# Substitutions in an antibody Fv designed against a TerB family protein

The target was a TerB family tellurite resistance protein from Bacteroidales.

Target sequence: MKVNFDKTFKDCFGNEVVNDKTGKATNIAESLCMVIFNLNSMGGVPLPPDKKYALHKICQKIACSPGEVELTTEEGTLLKEIAAEAYSCGAYGQVADIIENNV

Starting Fv, numbered sequentially along each chain: VH: EVQLVESGGGLVQPGRSLRLSCTASGFTFSDDYMSWVRQAPGKGLEWVAEIRNEAYGYHTEYAESVKGRFTISRDDSKSIVYLQMNSLRTEDTALYYCTRRVETHLPDTGLKAYYMDVWGKGTTVTVSS VL: DIQMTQSPSSVSASVGDRVTITCRASQSISFKLNWYQQKPGKAPKLLIYAADYLESGVPSRFSGSGSGTDFTLTISSLQPEDFASYFCQQDDIYPHTFGGGTKVEME

The two are predicted to dock like this:
């Protein structure tokens, strides 16, 4: 399934969320890549090596072509699990909608 | 008003058991993670244990120094968290704080973070021959 | 377990001084670092979460910085009420370990 992460996070009123440190809108693909790249744990427990490697491969796909990412069902499930861990409700929902809905 | 009140501390001999209680009020206790942190006299803070909420299956974690001897539990109907302390040692002597670990939203990144926002006054456990 | 090395262990300072406290993690914890203040006989109080976010009601003279392994708490102009102990805590991997603390005391 092809999905597009080359979008910006919106707030609950539909306005762009701006990163205070960069002054730029927060890009979902960039945020996902940063989350995956820096991820050490899930649920406070160290990630096992095989899960780290699977996430590395997903990160490479997103970084290479963020507007047209090809995900397997297993990759989409894993990415939603990571997003649920890392993001608050509104940001998670936007990520999950992209993965599940493709619209 | 949000409040945590610890009880059950005291003077006990090594090898004995003690049960601490922490009564919560002023918030929806069942949604939050609860932790115990201790501080030996004149020393720093030491994380002891945590219990998550029902949505996470009441998952528990322990510091290595207490694993196998201490058990954290909670009763959401009474808004109480417990710390059962077995096989107490002199190095367990400390002021034991109950604290709430909460999730917050980082609005500029969409990420979430956690911290201990509410602390009780603590209850003193002294383990001495 | 992640070791949190906090320095200095104590600092003598005067009102108006700039105070800098450092905290180093034994491995990356990304931004998952909290700072607490503890006054004698009192429970700790949250100051900074997620490395550089001020808790509500905390004076703007407090600031945090850093990511990965190296973190700093700064008090830009020390006030009489800031003489206290300060602790960092990582919130990435259980157990959520604290630094050894820094006591800020009057010169």
């Amino acid at each position: 399934m092809k999905v597009n992460f080359d979008k910006t996070f919106k707030d609950c009123f539909g306005n762009e969320v701006v990163n205070d440190k960069t002054g730029k809108a927060t890009n979902i693909a960039e945020s996902l890549c940063m989350v995956i790249f820096n991820l050490n744990s899930m649920g406070g427990v160290p990630l096992p090596p095989d899960k780290k490697y699977a996430l590395h491969k997903i990160c490479q796909k997103i970084a290479c072509s963020p507007g047209e990412v090809e995900l397997t069902t297993e990759e989409g499930t894993l990415l939603k699990e990571i997003a649920a861990e890392a993001y608050s409700c509104g940001a998670y929902g936007q990520v999950a909608d992209i993965i599940e809905n493709n619209v | 008003e949000v409040q945590l009140v610890e009880s059950g501390g005291g003077l006990v001999q090594p090898g004995r058991s003690l049960r601490l209680s922490c009564t919560a009020s002023g918030f929806t206790f069942s949604d939050d993670y609860m932790s115990w942190v201790r501080q030996a006299p004149g020393k720093g803070l030491e994380w002891v244990a945590e219990i998550r909420n029902e949505a996470y299956g009441y998952h528990t974690e322990y510091a290595e120094s207490v694993k196998g001897r201490f058990t954290i539990s909670r009763d959401d109907s009474k808004s109480i968290v417990y710390l059962q302390m077995n096989s107490l040692r002199t190095e367990d002597t400390a002021l034991y704080y109950c604290t709430r670990r909460v999730e917050t939203h980082l609005p500029d990144t969409g990420l979430k973070a956690y911290y201990m926002d509410v602390w009780g006054k603590g209850t003193t456990v002294t383990v001495s021959s | 377990d992640i070791q949190m090395t906090q320095s200095p262990s104590s600092v003598s300072a005067s009102v108006g001084d700039r105070v800098t406290i450092t905290c180093r993690a034994s491995q990356s914890i990304s931004f998952k670092l909290n700072w607490y203040q503890q006054k004698p006989g009192k429970a700790p109080k949250l100051l900074i979460y997620a490395a550089d976010y001020l808790e509500s009601g905390v004076p703007s003279r407090f600031s945090g910085s850093g990511s990965g392994t190296d973190f700093t708490l700064t008090i830009s102009s020390l006030q009489p009420e800031d003489f206290a102990s300060y602790f960092c805590q990582q919130d990435d991997i259980y157990p959520h370990t604290f630094g050894g603390g820094t006591k800020v005391e009057m010169e």

All structures and effects on binding described here were computed rather than measured.

## VL Ile29Val/Asp92Asn

The first variant, VL Ile29Val/Asp92Asn, ranked worse than the starting design. VL Asp92 had hydrogen-bonded to target Ser41 through both side chain and backbone, while VL Ile29 only grazed target Asn40. The variant could not be placed confidently on the target, so its contacts were unknown.

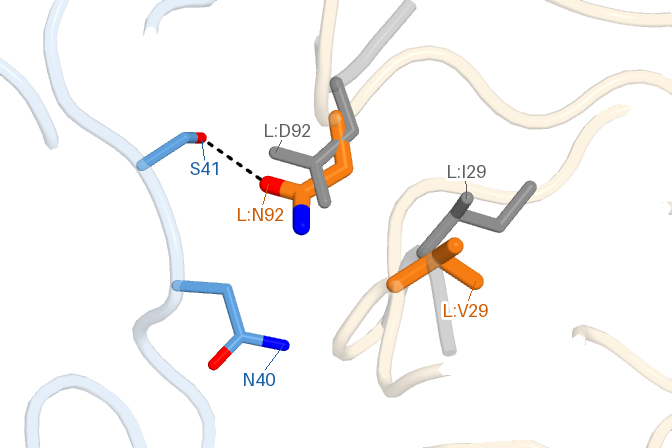
VL Asp92Asn/Ile29Val beside target Asn40 and Ser41, with old side chains in gray, new ones in orange and target residues in blue. Only one of the repeated predictions is pictured each time, with dashes for its possible hydrogen bonds; a bond that most other predictions lack is treated as absent in the text.

## VH Arg52Asn/His105Gly and VL Asp92Leu

Combining VH Arg52Asn/His105Gly with VL Asp92Leu was predicted to be very harmful. All three original side chains had formed hydrogen bonds: VH Arg52 to the backbone of target Gly43, VH His105 to target Ser88, and VL Asp92 to target Ser41. No reliable complex emerged, although neither glycine nor leucine could have supplied a side-chain hydrogen bond.

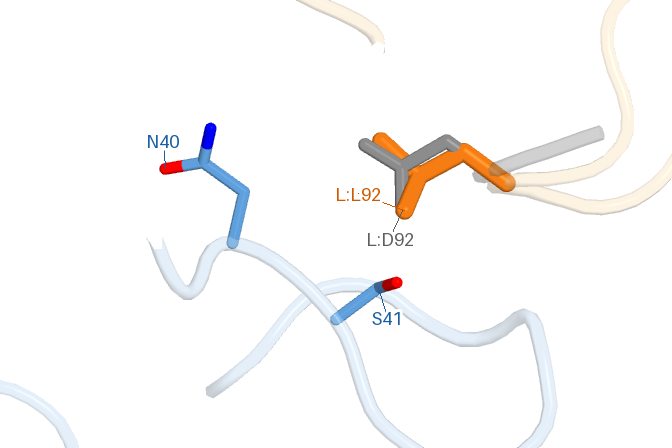
VL Asp92Leu beside target Asn40 and Ser41.

## VH His105Ser and VL Ile29Val

VH His105Ser with VL Ile29Val outperformed the starting design in silico and became the best design so far. Serine preserved the hydrogen bond to target Ser88 with a smaller side chain, and valine still brushed target Asn40, so the contacts did not explain the gain. The valine's presence here suggested that VL Asp92Asn had been the first variant's liability.

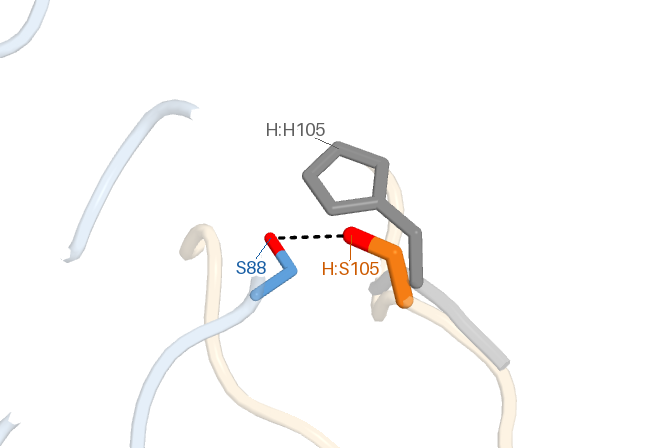
VH His105Ser beside target Ser88.

## VL Asp52Trp/Ile93Tyr

VL Asp52Trp/Ile93Tyr ranked far worse than the best design so far. Tryptophan lay against target Lys21, where aspartate had formed a salt bridge. Tyrosine retained isoleucine's contacts with target Ser41 and Pro46 and added packing and a hydrogen bond to target Asn40. The lost charge pairing may have outweighed these additions, but the substitutions were not tested separately.

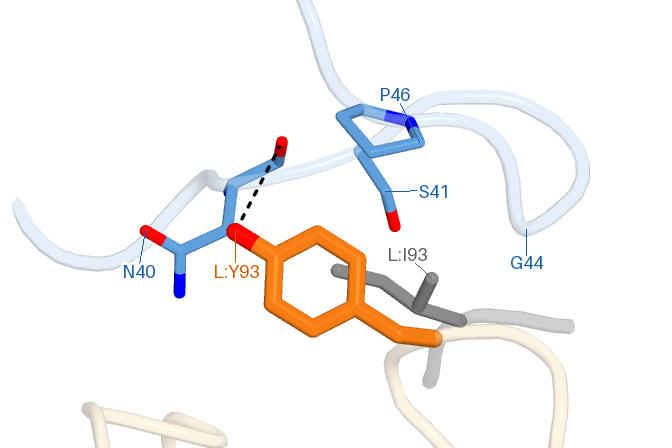
VL Ile93Tyr among target Asn40, Ser41, Gly44 and Pro46.

## VH Ser105Thr and VL Lys32Arg

The predicted effect of VH Ser105Thr with VL Lys32Arg was negative. Threonine rested against target Ser88 without serine's hydrogen bond, and arginine lost lysine's faint contact with target Ser41. Some contacts formed elsewhere, but VL Asp92 lost a hydrogen bond to target Asn40, and VH Lys112 stopped packing against target Ala86. Even conservative substitutions could apparently shift the wider interface.

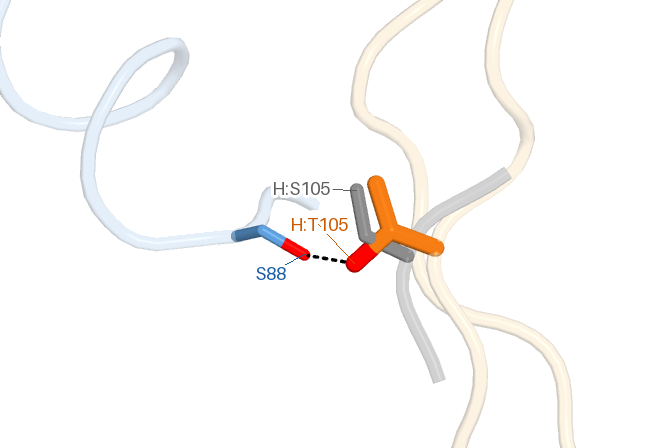
VH Ser105Thr beside target Ser88.

## VL Lys32Tyr/Tyr53Trp

VL Lys32Tyr/Tyr53Trp underperformed in silico. The light touch of VL Lys32 on target Ser41 disappeared, while the tryptophan reached target Lys21, which VL Tyr53 had not steadily contacted. This variant and the previous one both removed VL Lys32, hinting that it mattered more than its slight contact implied.

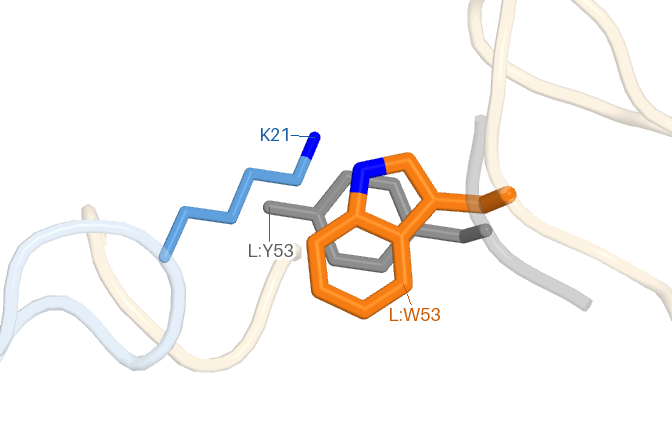
VL Tyr53Trp beside target Lys21.

## VH Tyr56Lys/Val102Ala

VH Tyr56Lys/Val102Ala was predicted to boost binding, and both substitutions were carried forward. Neither position made a persistent target contact before or after. An indirect effect on loop shape or overall charge was possible, but the contacts offered no explanation.

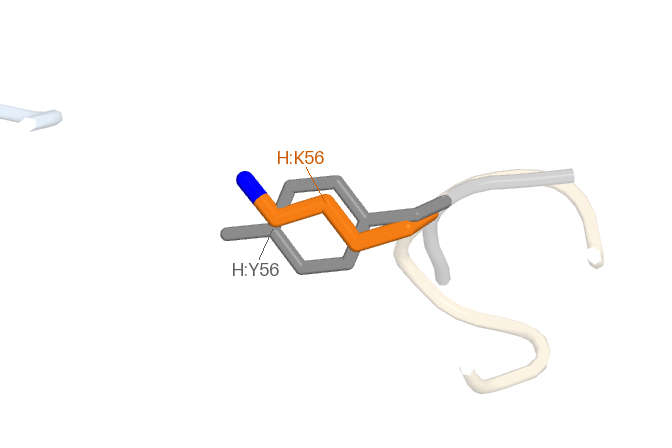
VH Tyr56Lys, with no target residue near enough to be drawn.

## VH Lys112Asn and VL Ser30Gly

VH Lys112Asn with VL Ser30Gly ranked far worse than the new best design so far. The lysine had hydrogen-bonded to the backbone of target Ala84 and lain along target Ala86, Tyr87 and Ser88. The shorter asparagine bonded instead to the backbone of target Glu85, Tyr87 and Ser88, while glycine lost serine's slight contacts with target Asn38 and Asn40. The new hydrogen bonds may have been poor compensation for lysine's reach and charge.

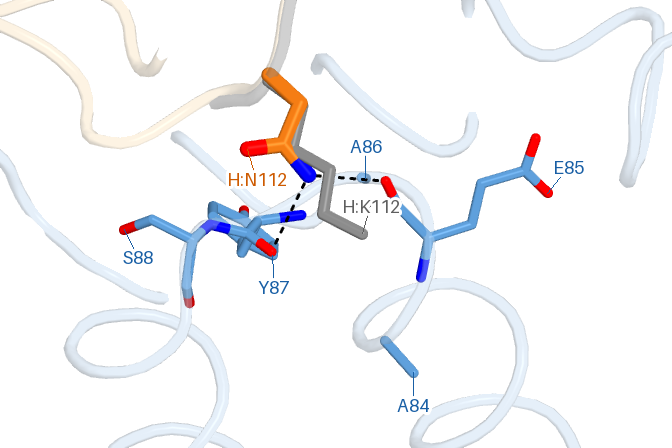
VH Lys112Asn along target Ala84 to Ser88.

## VH Arg52Gln/Tyr114Lys/Tyr115Lys

VH Arg52Gln/Tyr114Lys/Tyr115Lys was predicted to be helpful and became the best design so far. Glutamine only skimmed target Gly43, giving up arginine's hydrogen bond, and VH positions 114 and 115 had no steady target contact in either form. VH Lys112 gained packing against target Glu85, but VH Ser105 lost its bond to target Ser88, and VL Ile93 its packing against target Ser41. These changes did not readily account for the improvement.

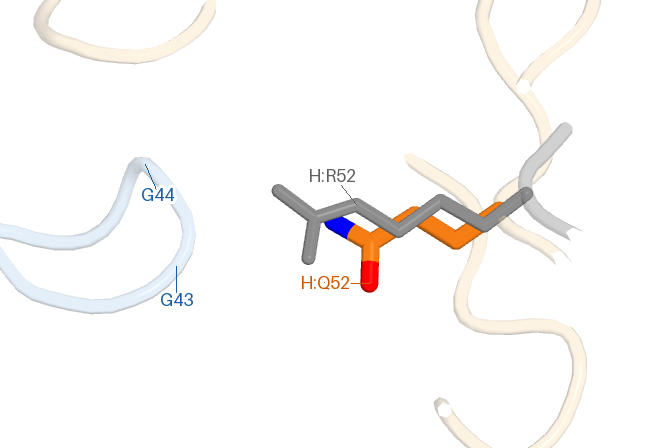
VH Arg52Gln beside target Gly43 and Gly44.

## VH Gly110Trp/Leu111Tyr and VL Ile93Trp

Introducing VH Gly110Trp/Leu111Tyr and VL Ile93Trp was predicted to diminish binding sharply. VH Trp110 kept glycine's backbone hydrogen bonds to target Ser88 and added packing against target Phe9, Lys10, Val17, Thr26 and Ala91. VH Tyr111 exchanged leucine's contact with target Ala86 for one with Val35 and a hydrogen bond to Ser31. VL Trp93 spread beyond target Pro46 onto Asn40, Ser41 and Gly44.

Meanwhile, VH Asp108 lost its packing against target Asn19 and its hydrogen bonds to target Asp20 and Thr26. The added bulk may have displaced this part of CDR-H3.

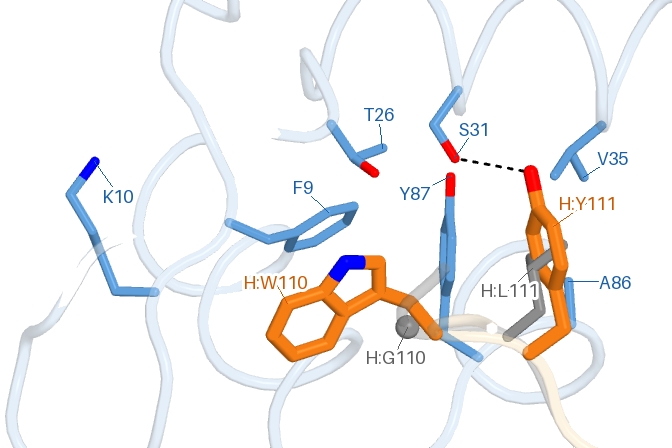
VH Gly110Trp/Leu111Tyr among target Phe9, Lys10, Thr26, Ser31, Val35, Ala86 and Tyr87.

## VH Lys112Asn and VL Ser30Gly, revisited

Applied to the updated best design so far, VH Lys112Asn with VL Ser30Gly again ranked far worse. Asparagine bonded to the backbone of target Glu85 and Tyr87 but lost the bond to Ala84 and most of lysine's packing. Glycine only brushed target Asn40, and VH Asp108 lost contacts with target Asn19 and Asp20. The repeat supported a role for the lysine without separating the two substitutions.

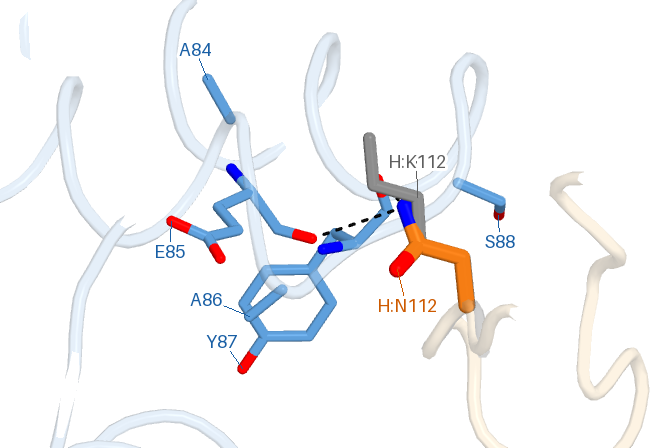
VH Lys112Asn beside target Ala84, Glu85, Ala86, Tyr87 and Ser88.

## VH Gly110Thr and VL Asp92Ser/Tyr94Trp

VH Gly110Thr with VL Asp92Ser/Tyr94Trp had a strongly negative predicted effect. Threonine added packing against target Phe9, Val17 and Ala91, while VH Asp108 lost contacts with target Asn19, Asp20 and Thr26. VL Ser92 kept the bonds to target Ser41 but not to Asn40. VL Trp94 preserved tyrosine's contacts with target Gly44 and added a bond to the Gly43 backbone. Losses at either binder aspartate could have contributed.

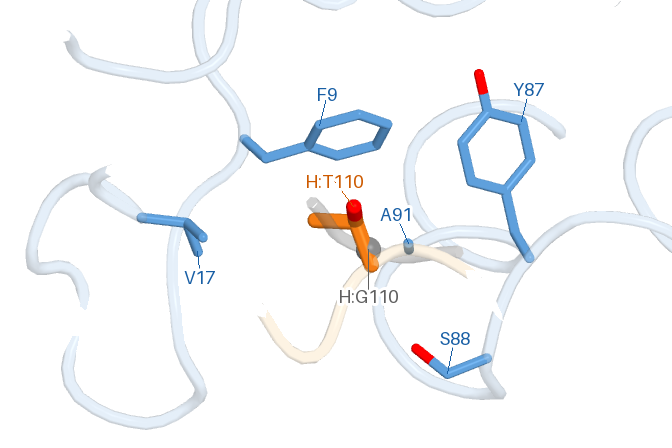
VH Gly110Thr among target Phe9, Val17, Tyr87, Ser88 and Ala91.

## VL Val29Tyr/Asp92His

VL Val29Tyr/Asp92His underperformed by a wide margin in silico. The valine had scarcely reached target Asn40, whereas the aspartate had hydrogen-bonded to both target Asn40 and Ser41. As in the variants carrying asparagine or leucine at VL position 92, no trustworthy arrangement was predicted. A compact carboxylate may be particularly suited to accepting bonds from this polar target loop.

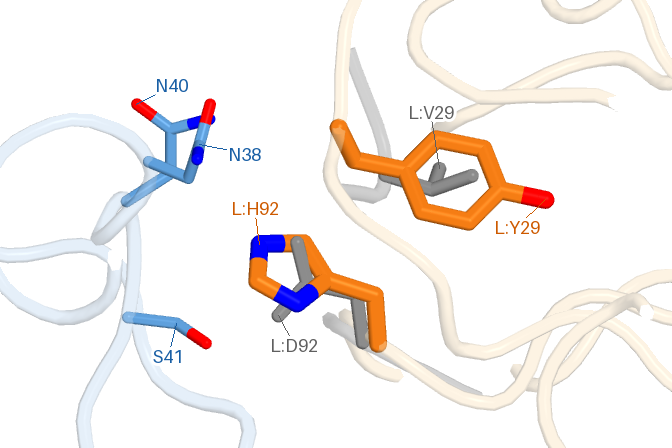
VL Asp92His/Val29Tyr beside target Asn38, Asn40 and Ser41.

## VH Gly110Leu and VL Ser30Arg/Lys32Gly

The combination of VH Gly110Leu and VL Ser30Arg/Lys32Gly was predicted to be very harmful. Leucine settled against target Phe9, Val17 and Ala91. Arginine pressed against target Asn38 and Leu39, where serine had made only glancing contacts, and glycine lost lysine's touch on target Ser41. Although VH Gln52 gained a bond to target Gly43, VH Asp108 again lost contacts with target Asn19, Asp20 and Thr26, consistent with a displaced CDR-H3.

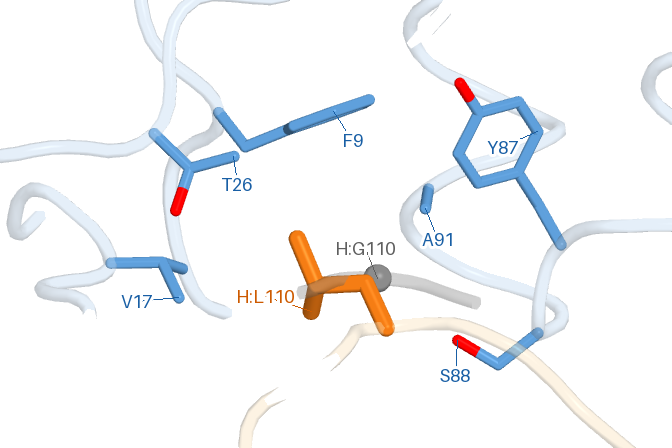
VH Gly110Leu among target Phe9, Val17, Thr26, Tyr87, Ser88 and Ala91.

## VH Gly110Leu/Lys112Arg

VH Gly110Leu/Lys112Arg ranked worse than the best design so far. Leucine again met target Phe9, Val17 and Ala91. Arginine kept lysine's bond to the target Ala84 backbone and added one to Glu85, but no longer packed against Ala86 or Ser88. VH Asp108 lost its packing and hydrogen bond with target Asp20 yet retained its bond to Thr26, which may partly explain a milder setback than in the other VH Gly110 variants.

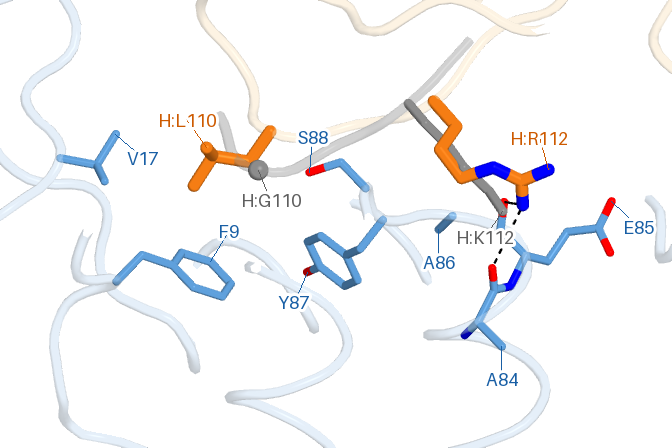
VH Lys112Arg/Gly110Leu near target Phe9, Val17 and Ala84 to Ser88.

## The final design and what the predictions favored

The overall best design carried VH Arg52Gln/Tyr56Lys/Val102Ala/His105Ser/Tyr114Lys/Tyr115Lys and VL Ile29Val. It ranked far better than the starting design, and its interface was predicted with confidence.

Final Fv: VH: EVQLVESGGGLVQPGRSLRLSCTASGFTFSDDYMSWVRQAPGKGLEWVAEIQNEAKGYHTEYAESVKGRFTISRDDSKSIVYLQMNSLRTEDTALYYCTRRAETSLPDTGLKAKKMDVWGKGTTVTVSS VL: DIQMTQSPSSVSASVGDRVTITCRASQSVSFKLNWYQQKPGKAPKLLIYAADYLESGVPSRFSGSGSGTDFTLTISSLQPEDFASYFCQQDDIYPHTFGGGTKVEME

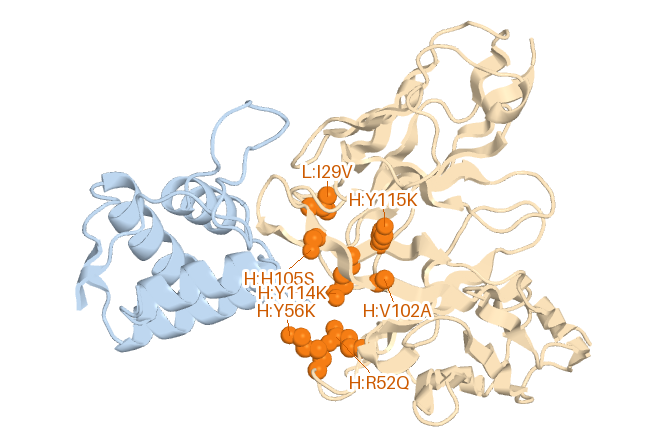
The final complex, with the target in pale blue, the binder in pale orange and side chains that differ from the start as orange spheres.

The predictions favored a CDR-H3 that lay closely along the target's backbone. VH Gly110 and Lys112 formed main-chain hydrogen bonds with target Ser88 and Ala86, respectively, and the long, positive lysine side chain reached target Ala84. Between them, hydrophobic VH Leu111 covered target Ala86 and Tyr87. VH Asp108 held target Asn19, Asp20 and Thr26 despite the nearby like charge.

In VL, the favored arrangement had short acidic side chains at Asp52, opposite target Lys21, and at Asp92, opposite target Asn40 and Ser41. Aliphatic VL Ile93 rested on target Pro46, while the backbones of VL Ser28 and Tyr94 bonded to target Asn40 and Gly44, respectively.

The predictions argued against adding a side chain at VH Gly110, shortening VH Lys112, replacing VL Lys32, Asp52 or Asp92, and placing large aromatics at VL Ile93. Each caution remained an inference, because substitutions always came in groups. Extra contacts often accompanied worse rankings, and the favored variants left the central contacting residues in place while putting smaller or more polar side chains around them.